# Shaping a nanobody interface against an archaeal AMMECR1 domain protein

## The starting interface

The starting design was a 119-residue nanobody, set with all three of its complementarity-determining regions (CDRs) against an AMMECR1 domain-containing protein from Archaea. Every structure and binding outcome described here was predicted by computer, and none was measured.

Target sequence: MLAQIEGKTLLKIAVNAINKKRGLPKDNFLKEKKGVFVTLTMKGELRGCIGLPFPVKPLGEAVIEAAESAAYADPRFPPISEDEKKDLVTEVSVLSTPVPVKLEDIKKGDGVILEYGFRNALFLPQVWEELPGKQLFLEQLSIKAGLNPDDYKKANFKKFSVQAFKTE

Starting nanobody: QVQLVESGGGLVQAGGTLKLSCAASGSLRLFDRLAWYRQAPGKQRELVASITKSGRTNYADSVKGRFTISKDNAENTLYLRMNSLKPEDTAVYYCKAISRYFPDGGEYWGQGTQVTVSS

Modelled complex:
């Protein structure tokens, strides 16, 4: 788990990336390969969200890329304008390395990856707030993967945890 | 993939009322924004109304006071109630959904339903 000061460092990196200021501290934790999501909201509403869920690049670089993409390259939204920046709330979510999990061992609060053939889908832990029942959660994960609702019973799963840090 | 299916279109006299439905295969609780768009022949697709997760609504000026967007999370259905219909409202109506939980392409469209308003 990251310390609160390390979380503050990630937020500073993300905010700097959105402001097109690239500097990367030399801290060792930033060199570890971790999956990340950056979520941007304005006045409580989604404004951009891009993830690099697999731990293929160093955490510091992953946060820069995800933050820049959420702000300027999320195809669902126009690029962030200068006047929007003052109202922008930035959240950095750091993912643990996914581990295999049996269907019966999936619990509320897990981040979950469904894999079935070449199809996959991922729900972050916060989805449990919207879908508190396990059956409903897994049915919706199947649908997100392009499967029938009950196909999760034939799928493979991985679980992960998330540690989130948010500007105020 | 999450599917959206519109229904409730048809032929109606000017001044009439229609209620469009958009049934989602997934839970509406997963969407940050739901919307109705329309496209008249020879025109670009335009926003009619939208509703956010928190319930905040927006309307095109041409439909304010006549159209009402709403959603029913229990039924996974988005609605558009259209009152005082005019011939200018004739179009194919599409529903659209956007979700933060689908960051790899969380924009979804229905196939559309025809609304025809006769004078």
């Amino acid at each position: 788990m990251l310390a609160q000061i390390e979380g503050k460092t990630l937020l500073k990196i993300a905010v700097n990336a959105i402001n097109k200021k690239r500097g990367l501290p030399k801290d060792n934790f930033l060199k570890e390969k971790k999956g990340v999501f950056v979520t941007l909201t304005m006045k409580g509403e989604l404004r951009g969200c891009i993830g690099l869920p697999f731990p293929v690049k160093p955490l510091g670089e992953a946060v820069i890329e995800a933050a820049e993409s959420a702000a300027y390259a999320d195809p669902r939204f126009p690029p962030i304008s200068e006047d929007e920046k003052k109202d922008l709330v930035t959240e950095v979510s750091v993912l643990s390395t996914p581990v295999p999990v049996k269907l019966e061992d999936i619990k509320k609060g897990d981040g979950v990856i469904l894999e079935y053939g070449f199809r996959n889908a991922l729900f972050l832990p916060q989805v449990w707030e919207e879908l508190p029942g396990k059956q409903l959660f897994l049915e919706q994960l199947s649908i997100k993967a392009g499967l029938n609702p009950d196909d999760y019973k034939k799928a493979n799963f991985k679980k992960f945890s998330v540690q989130a840090f948010k500007t105020e | 993939q999450v599917q959206l299916v519109e229904s409730g279109g048809g032929l109606v006299q000017a001044g009439g009322t229609l209620k469009l439905s958009c049934a989602a295969s997934g839970s509406l609780r997963l969407f940050d924004r739901l919307a109705w768009y329309r496209q008249a022949p020879g025109k670009q697709r335009e926003l009619v109304a939208s509703i956010t997760k928190s319930g905040r609504t927006n309307y095109a000026d041409s439909v304010k006071g006549r159209f009402t967007i709403s959603k029913d999370n229990a039924e996974n259905t988005l609605y558009l109630r259209m009152n005082s219909l005019k011939p200018e409202d004739t179009a194919v109506y599409y529903c659209k959904a956007i979700s933060r939980y689908f960051p790899d392409g969380g924009e979804y469209w229905g196939q559309g339903t025809q609304v025809t308003v006769s004078s």

Residues are numbered sequentially along each chain, without an antibody numbering scheme.

The binder's CDR1 lay along a largely helical patch of the target, with Ser27 against target Gln140 and Leu30 against target Leu131 and Gln140. CDR2 met two acidic target residues: binder Thr52, Ser54 and Arg56 gathered around Glu45, while binder Lys53 paired with Glu130. CDR3 spanned the site, with Ile98 and Ser99 at the target loop bearing Arg76, and Tyr101 and Phe102 at the helices bearing Val127 and Lys144.

Each step edited the best design so far, called the baseline, and was judged against it.

## CDR1 and CDR2 at the target's glutamates

The first step was Arg29Leu, in CDR1. Against the target, this variant was predicted to perform on par with the baseline. Arginine had rested against target Glu130, whereas leucine only grazed it. Elsewhere, binder Arg56 lost its salt bridge to target Glu45, and binder Glu107 came against target Arg76. A positive charge at position 29 appeared dispensable in this setting, but removing it brought no advantage, and the baseline stood.

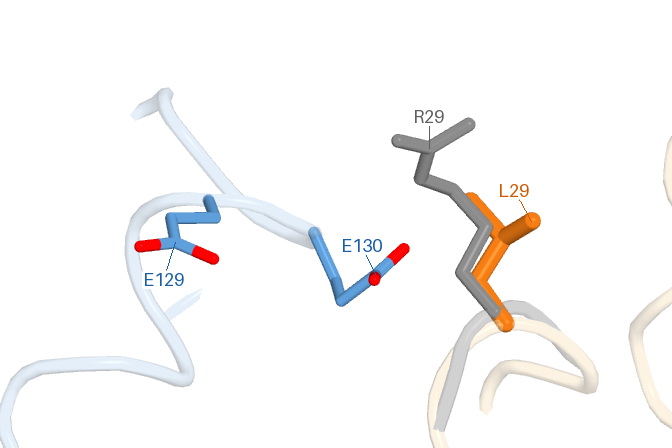
Arg29Leu beside target Glu129 and Glu130, with the old side chain in gray, the new one in orange and target residues in blue. These views use one predicted model apiece and draw its polar contacts as dashes; the text counts only contacts that most of the models share.

For Ser54Arg, in CDR2, the predicted outcome was essentially no change in affinity. Serine's hydrogen bond to target Glu45 became a salt bridge, and the longer arginine also lay against target Gly44 and Glu45. Binder Tyr101 gained a hydrogen bond to target Glu130. Binder Arg56 already paired with Glu45, so a second positive partner may have had little to add. The edit was not kept.

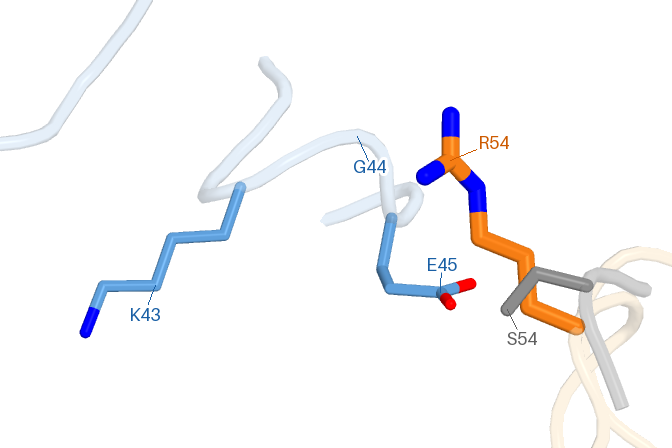
Ser54Arg with target Lys43, Gly44 and Glu45.

## The CDR3 loop and its CDR1 neighbours

The next step combined Phe31Met in CDR1 with Pro103Asp in CDR3. This variant probably bound the target far better. Neither side chain at position 31 made a lasting contact with the target. At position 103, proline had lain against target Phe37, and aspartate instead formed a salt bridge with target Lys144. Binder Arg29 also came against target Leu131, and binder Leu30 against target Glu130.

A carboxylate suits a surface bearing lysine and arginine, so the new charge pair offered a plausible explanation. Because the edits arrived together, however, their shares could not be separated. Both entered the baseline.

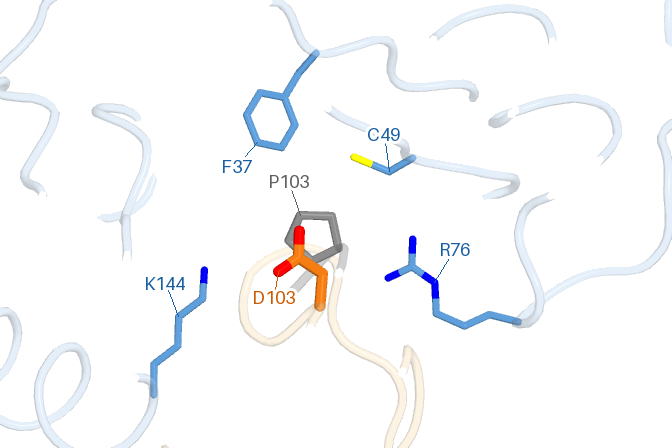
Pro103Asp among target Phe37, Cys49, Arg76 and Lys144.

Carrying Ser27Ile and Arg29Asn, both in CDR1, the nanobody was probably a much weaker binder than the baseline. Ser27 had touched target Gln140 and hydrogen-bonded to it through the backbone, while Arg29 had lain on target Leu131. The variant could not be placed reliably on the target, leaving no new contacts to interpret. Isoleucine branches close to the backbone and asparagine has a short reach, so either might have disturbed the loop. Both were discarded.

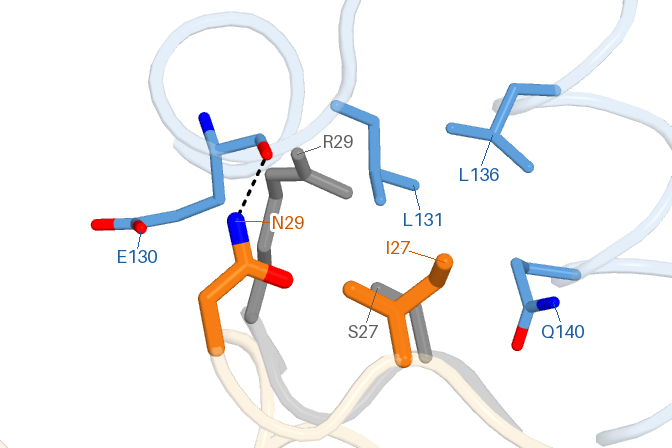
Ser27Ile and Arg29Asn with target Glu130, Leu131, Leu136 and Gln140.

With Gly106Lys in CDR3, the binder was predicted to bind the target more readily. Position 106 only brushed target Arg76 before and after the edit, but its neighbours changed partners. Binder Asp103 moved its salt bridge from target Lys144 to target Arg76, binder Asp104 took over Lys144, and binder Glu107 settled against Arg76.

The benefit therefore seemed indirect. Replacing a flexible glycine may have favored a loop shape in which each aspartate had its own positive partner. Lys106 was carried forward.

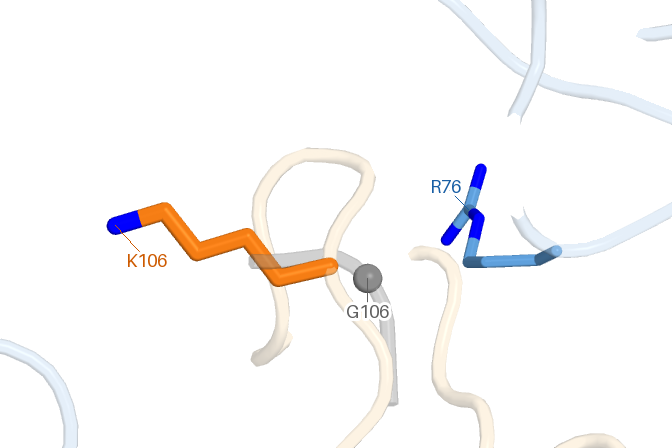
Gly106Lys near target Arg76.

The following step paired Lys53Asn in CDR2 with Asp103Tyr in CDR3. The variant was predicted to perform far worse than the baseline. Asn53 found no stable contact to replace lysine's salt bridge with target Glu130. Tyr103 gave up the salt bridge with target Arg76 and lay on target Gly51 and Pro53.

The whole binder shifted. Its Arg29 and Arg100 now met target Glu130, but its Leu30, Asp32 and Thr52 lost contacts with target Glu130, Leu46 and Glu45, respectively. Removing two charge pairs at once may have loosened the original placement, and neither edit was retained.

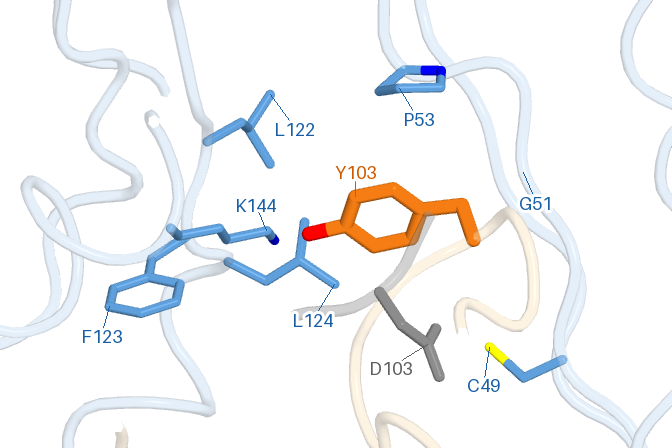
Asp103Tyr near target Gly51, Pro53, Phe123 and Lys144, with the old binder superimposed on the new pose.

## Contacts with the target's helices

For Leu30Tyr in CDR1 together with Phe102Tyr in CDR3, the prediction was a large loss of affinity. Leu30 had nestled among target Phe123, Val127, Glu130 and Leu131, and Phe102 among target Phe123, Gln140, Ile143 and Lys144. No dependable placement emerged for the variant. Both edits enlarged closely surrounded side chains, making crowding a possible cause, although this step alone could not show at which position. The baseline was unchanged.

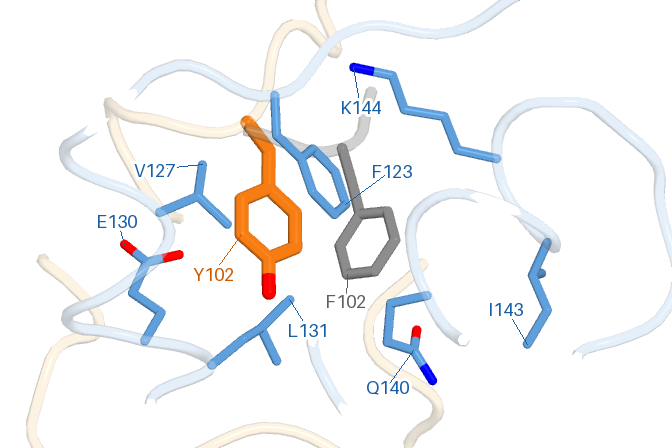
Phe102Tyr with target residues including Phe123, Gln140, Ile143 and Lys144.

The variant combining Arg29His in CDR1 and Tyr101Ile in CDR3 probably bound far worse. Arg29 had by then only skimmed target Glu130. Tyr101 had lain across target Gln126 and Val127, with a backbone hydrogen bond to target Lys144. Again the modelled complex was too uncertain to read. A branched isoleucine may have been a poor substitute for a flat ring against the helix, but a contribution from histidine could not be excluded. Both edits were dropped.

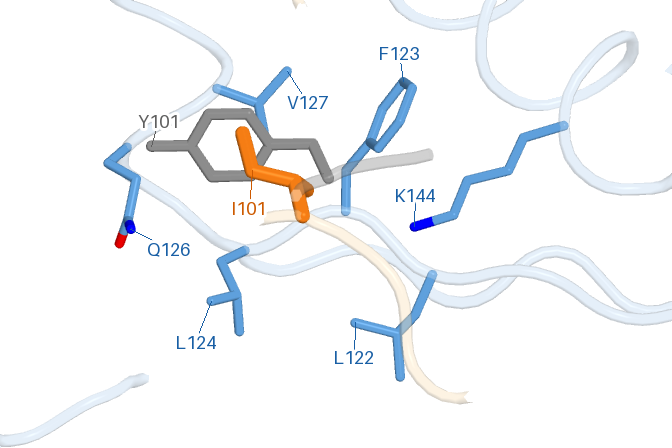
Tyr101Ile with target residues including Phe123, Gln126, Val127 and Lys144.

## The aspartates of CDR3

Carrying Asp104Arg alone, the nanobody was probably a weaker binder than the baseline. Aspartate had paired with target Lys144, whereas arginine made only glancing contact with target Pro53. Binder Arg56 regained its salt bridge to target Glu45, which evidently did not compensate. The charge reversal removed an attraction and put a positive group near an already positive patch, a likely reason for the loss. Asp104 stayed.

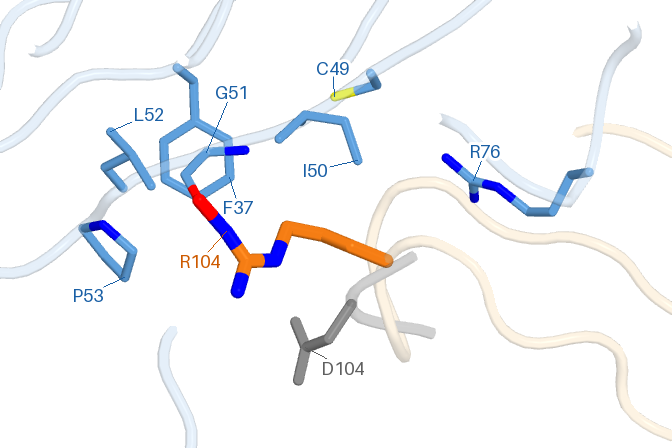
Asp104Arg among target residues including Phe37, Cys49, Pro53 and Arg76.

With Asp103Ala, the binder was expected to bind much less readily. Aspartate had both lain against target Arg76 and formed a salt bridge with it, and alanine scarcely reached it. The neighbouring bridge from binder Asp104 to target Lys144 disappeared too, while binder Lys53 gained some contact with target Glu130.

This single edit isolated the importance of Asp103, which was retained. Its carboxylate appeared to do two jobs, engaging Arg76 and helping to hold the loop so that Asp104 could reach its own partner.

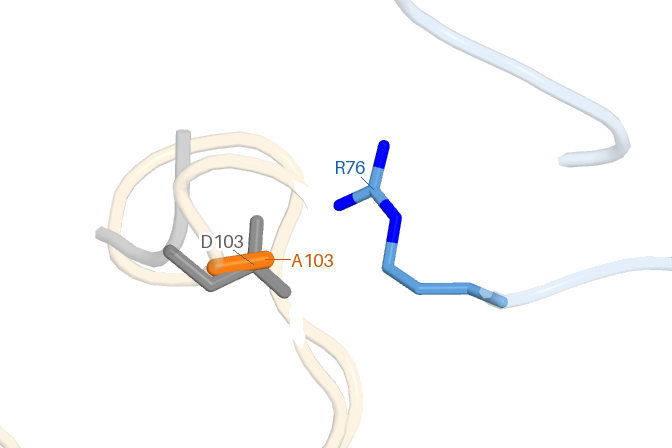
Asp103Ala beside target Arg76.

## CDR1 and CDR3 around target Gln140 and Lys144

The next step made Ser27Leu in CDR1 and Phe102Tyr in CDR3. Against the target, this variant was predicted to outperform the baseline. Leu27 lost serine's backbone hydrogen bond to target Gln140 but kept touching that residue, and it extended to target Leu131 and Leu136. Tyr102 stayed against target Phe123 and Lys144 and hydrogen-bonded to Gln140, though it no longer lay on Ile143. Elsewhere, binder Arg56 paired with target Glu45, while binder Leu30 left target Phe123 and binder Glu107 left target Arg76.

Both substitutions made chemical sense, with leucine meeting other leucines and a hydroxyl-bearing ring meeting an amide. Neither could be credited alone, and both joined the baseline. Since tyrosine was accommodated at 102, Leu30Tyr became the likelier cause of the earlier loss from that pair.

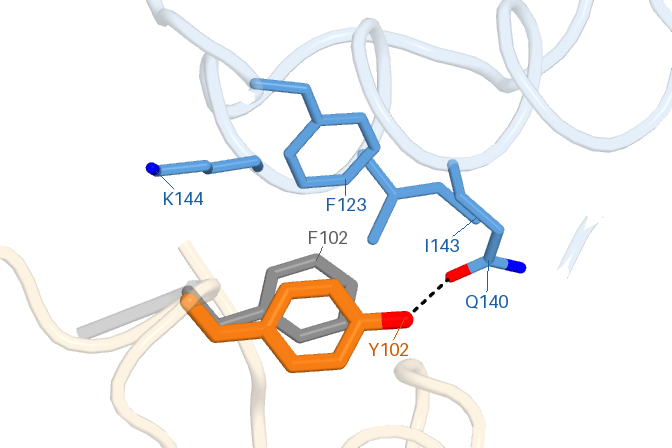
Phe102Tyr with target Phe123, Gln140, Ile143 and Lys144.

For Gly26Ala with Asp32Tyr, both in CDR1, the computed outcome was a large drop in affinity. Glycine had grazed target Gln140, and alanine did little more, brushing Gln140 and Ile143. Asp32 had rested on target Leu46, whereas tyrosine lay on target Phe77.

The binder shifted position. Its Leu27 gained a backbone hydrogen bond to target Gln140, but its framework residue Gln1 lost a backbone hydrogen bond to target Lys144. Binder Leu30 also left target Val127, and binder Thr52 left target Glu45. The bulky ring or the loss of glycine's flexibility could have displaced the loop, and the pair was set aside.

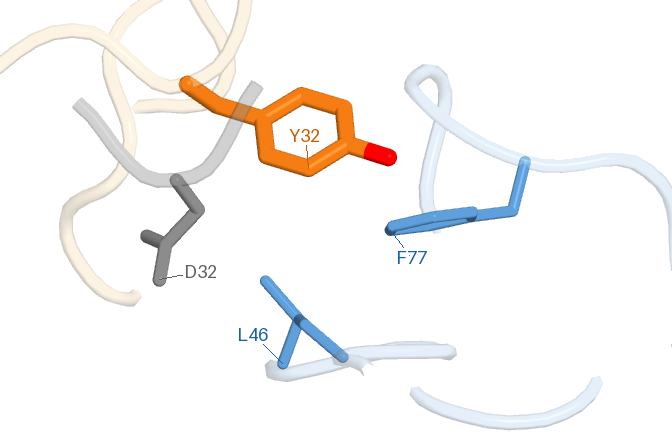
Asp32Tyr with target Leu46 and Phe77.

The Tyr101Phe variant, edited in CDR3, probably bound the target about as well as the baseline. Phenylalanine preserved the contacts with target Gln126 and Val127 and the backbone hydrogen bond to target Lys144. The hydroxyl thus seemed to add little, which suggested that the ring and backbone did the work. Tyr101 remained in the baseline.

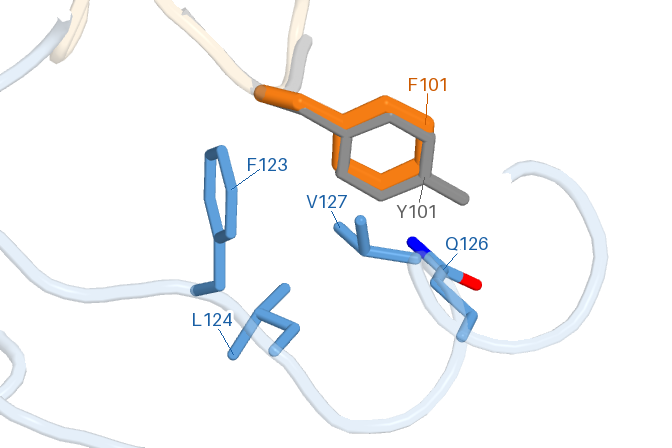
Tyr101Phe beside target Phe123, Leu124, Gln126 and Val127.

Carrying Arg29Lys in CDR1 and Asp104Glu in CDR3, the nanobody was probably a far weaker binder, although both edits conserved charge. Lys29 kept arginine's hydrogen bond to the backbone of target Glu130, and Glu104 kept the salt bridge to target Lys144. Binder Leu30 lost target Val127 and binder Tyr102 lost target Phe123, while binder Glu107 returned to target Arg76. Altered side-chain reach may have loosened the nonpolar contacts, but these small changes did not fully explain so large a loss. Neither edit was kept.

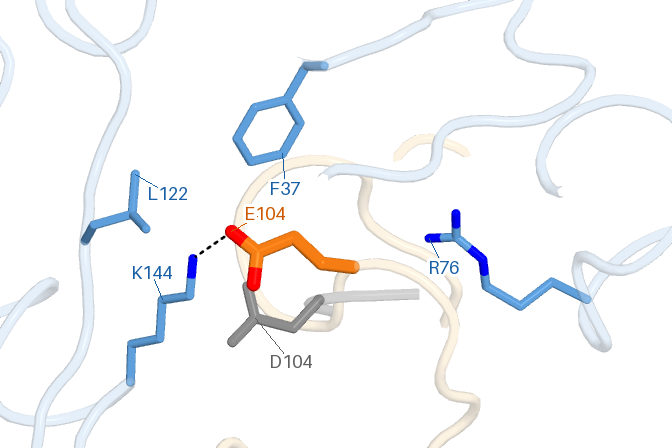
Asp104Glu with target Phe37, Arg76, Leu122 and Lys144.

With Ser99Gly and Tyr102Leu, both in CDR3, the binder was predicted to bind far less readily. Gly99 lacked serine's backbone hydrogen bond to target Arg76 and hardly met that residue. Leu102 still touched target Phe123 but lost the contact with Lys144 and the hydrogen bond to Gln140. Binder Leu27 gained a backbone hydrogen bond to Gln140, and binder Leu30 lost target Val127. Added loop flexibility and removal of the ring were both plausible causes, and the baseline stood.

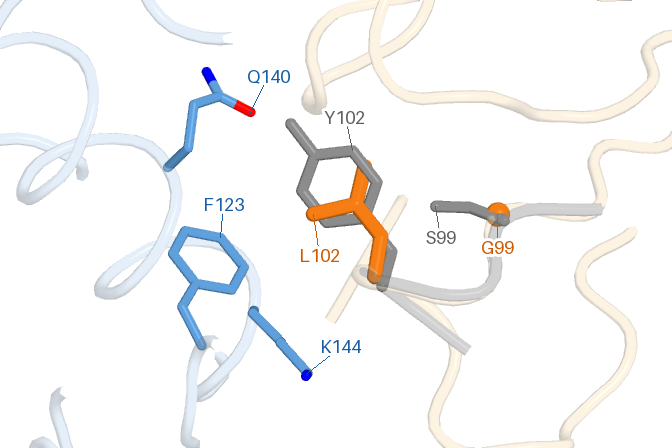
Tyr102Leu and Ser99Gly, with target Phe123, Gln140 and Lys144.

## The resulting design

The best design carried Ser27Leu, Phe31Met, Phe102Tyr, Pro103Asp and Gly106Lys. It was predicted to bind far better than the starting nanobody, and its interface was modelled with confidence.

Final nanobody: QVQLVESGGGLVQAGGTLKLSCAASGLLRLMDRLAWYRQAPGKQRELVASITKSGRTNYADSVKGRFTISKDNAENTLYLRMNSLKPEDTAVYYCKAISRYYDDGKEYWGQGTQVTVSS

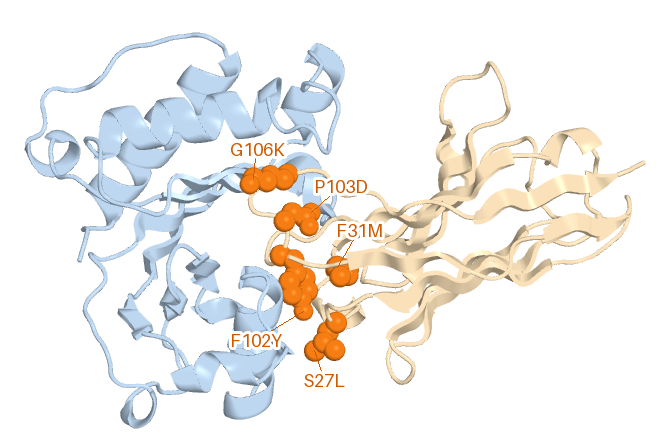
The whole final complex, with the target in pale blue, the binder in pale orange and side chains that differ from the start as orange spheres.

## What the target wants from a binder

The predictions favored an acidic stretch in CDR3, with binder Asp103 facing target Arg76 and binder Asp104 facing target Lys144. Single edits supported both assignments, with the larger effect at 103. Lysine was preferred to glycine at binder position 106, apparently because it helped arrange these pairs.

Against the target's helices, the predictions favored rings and leucines. Binder position 101 accepted tyrosine or phenylalanine over target Gln126 and Val127. Tyrosine at 102, meeting target Phe123, Gln140 and Lys144, was favored jointly with leucine at 27, meeting target Leu131 and Leu136. Binder Leu30 covered target Val127 and Leu131. Around this core, the best design kept binder Ser99 hydrogen-bonded to target Arg76, and binder Lys53 and Arg56 paired with target Glu130 and Glu45. Another arginine at 54 added no predicted benefit.

The clearest changes to avoid were removing the carboxylate at binder position 103 and reversing the charge at 104. Tyrosine at 30 or 32, nonaromatic residues at 101 or 102, and the loss of Ser99 or Lys53 also warranted caution, although each was tested only alongside another edit. Even a pair of charge-conserving edits at 29 and 104 was strongly disfavored, suggesting that side-chain length and shape mattered as well as charge.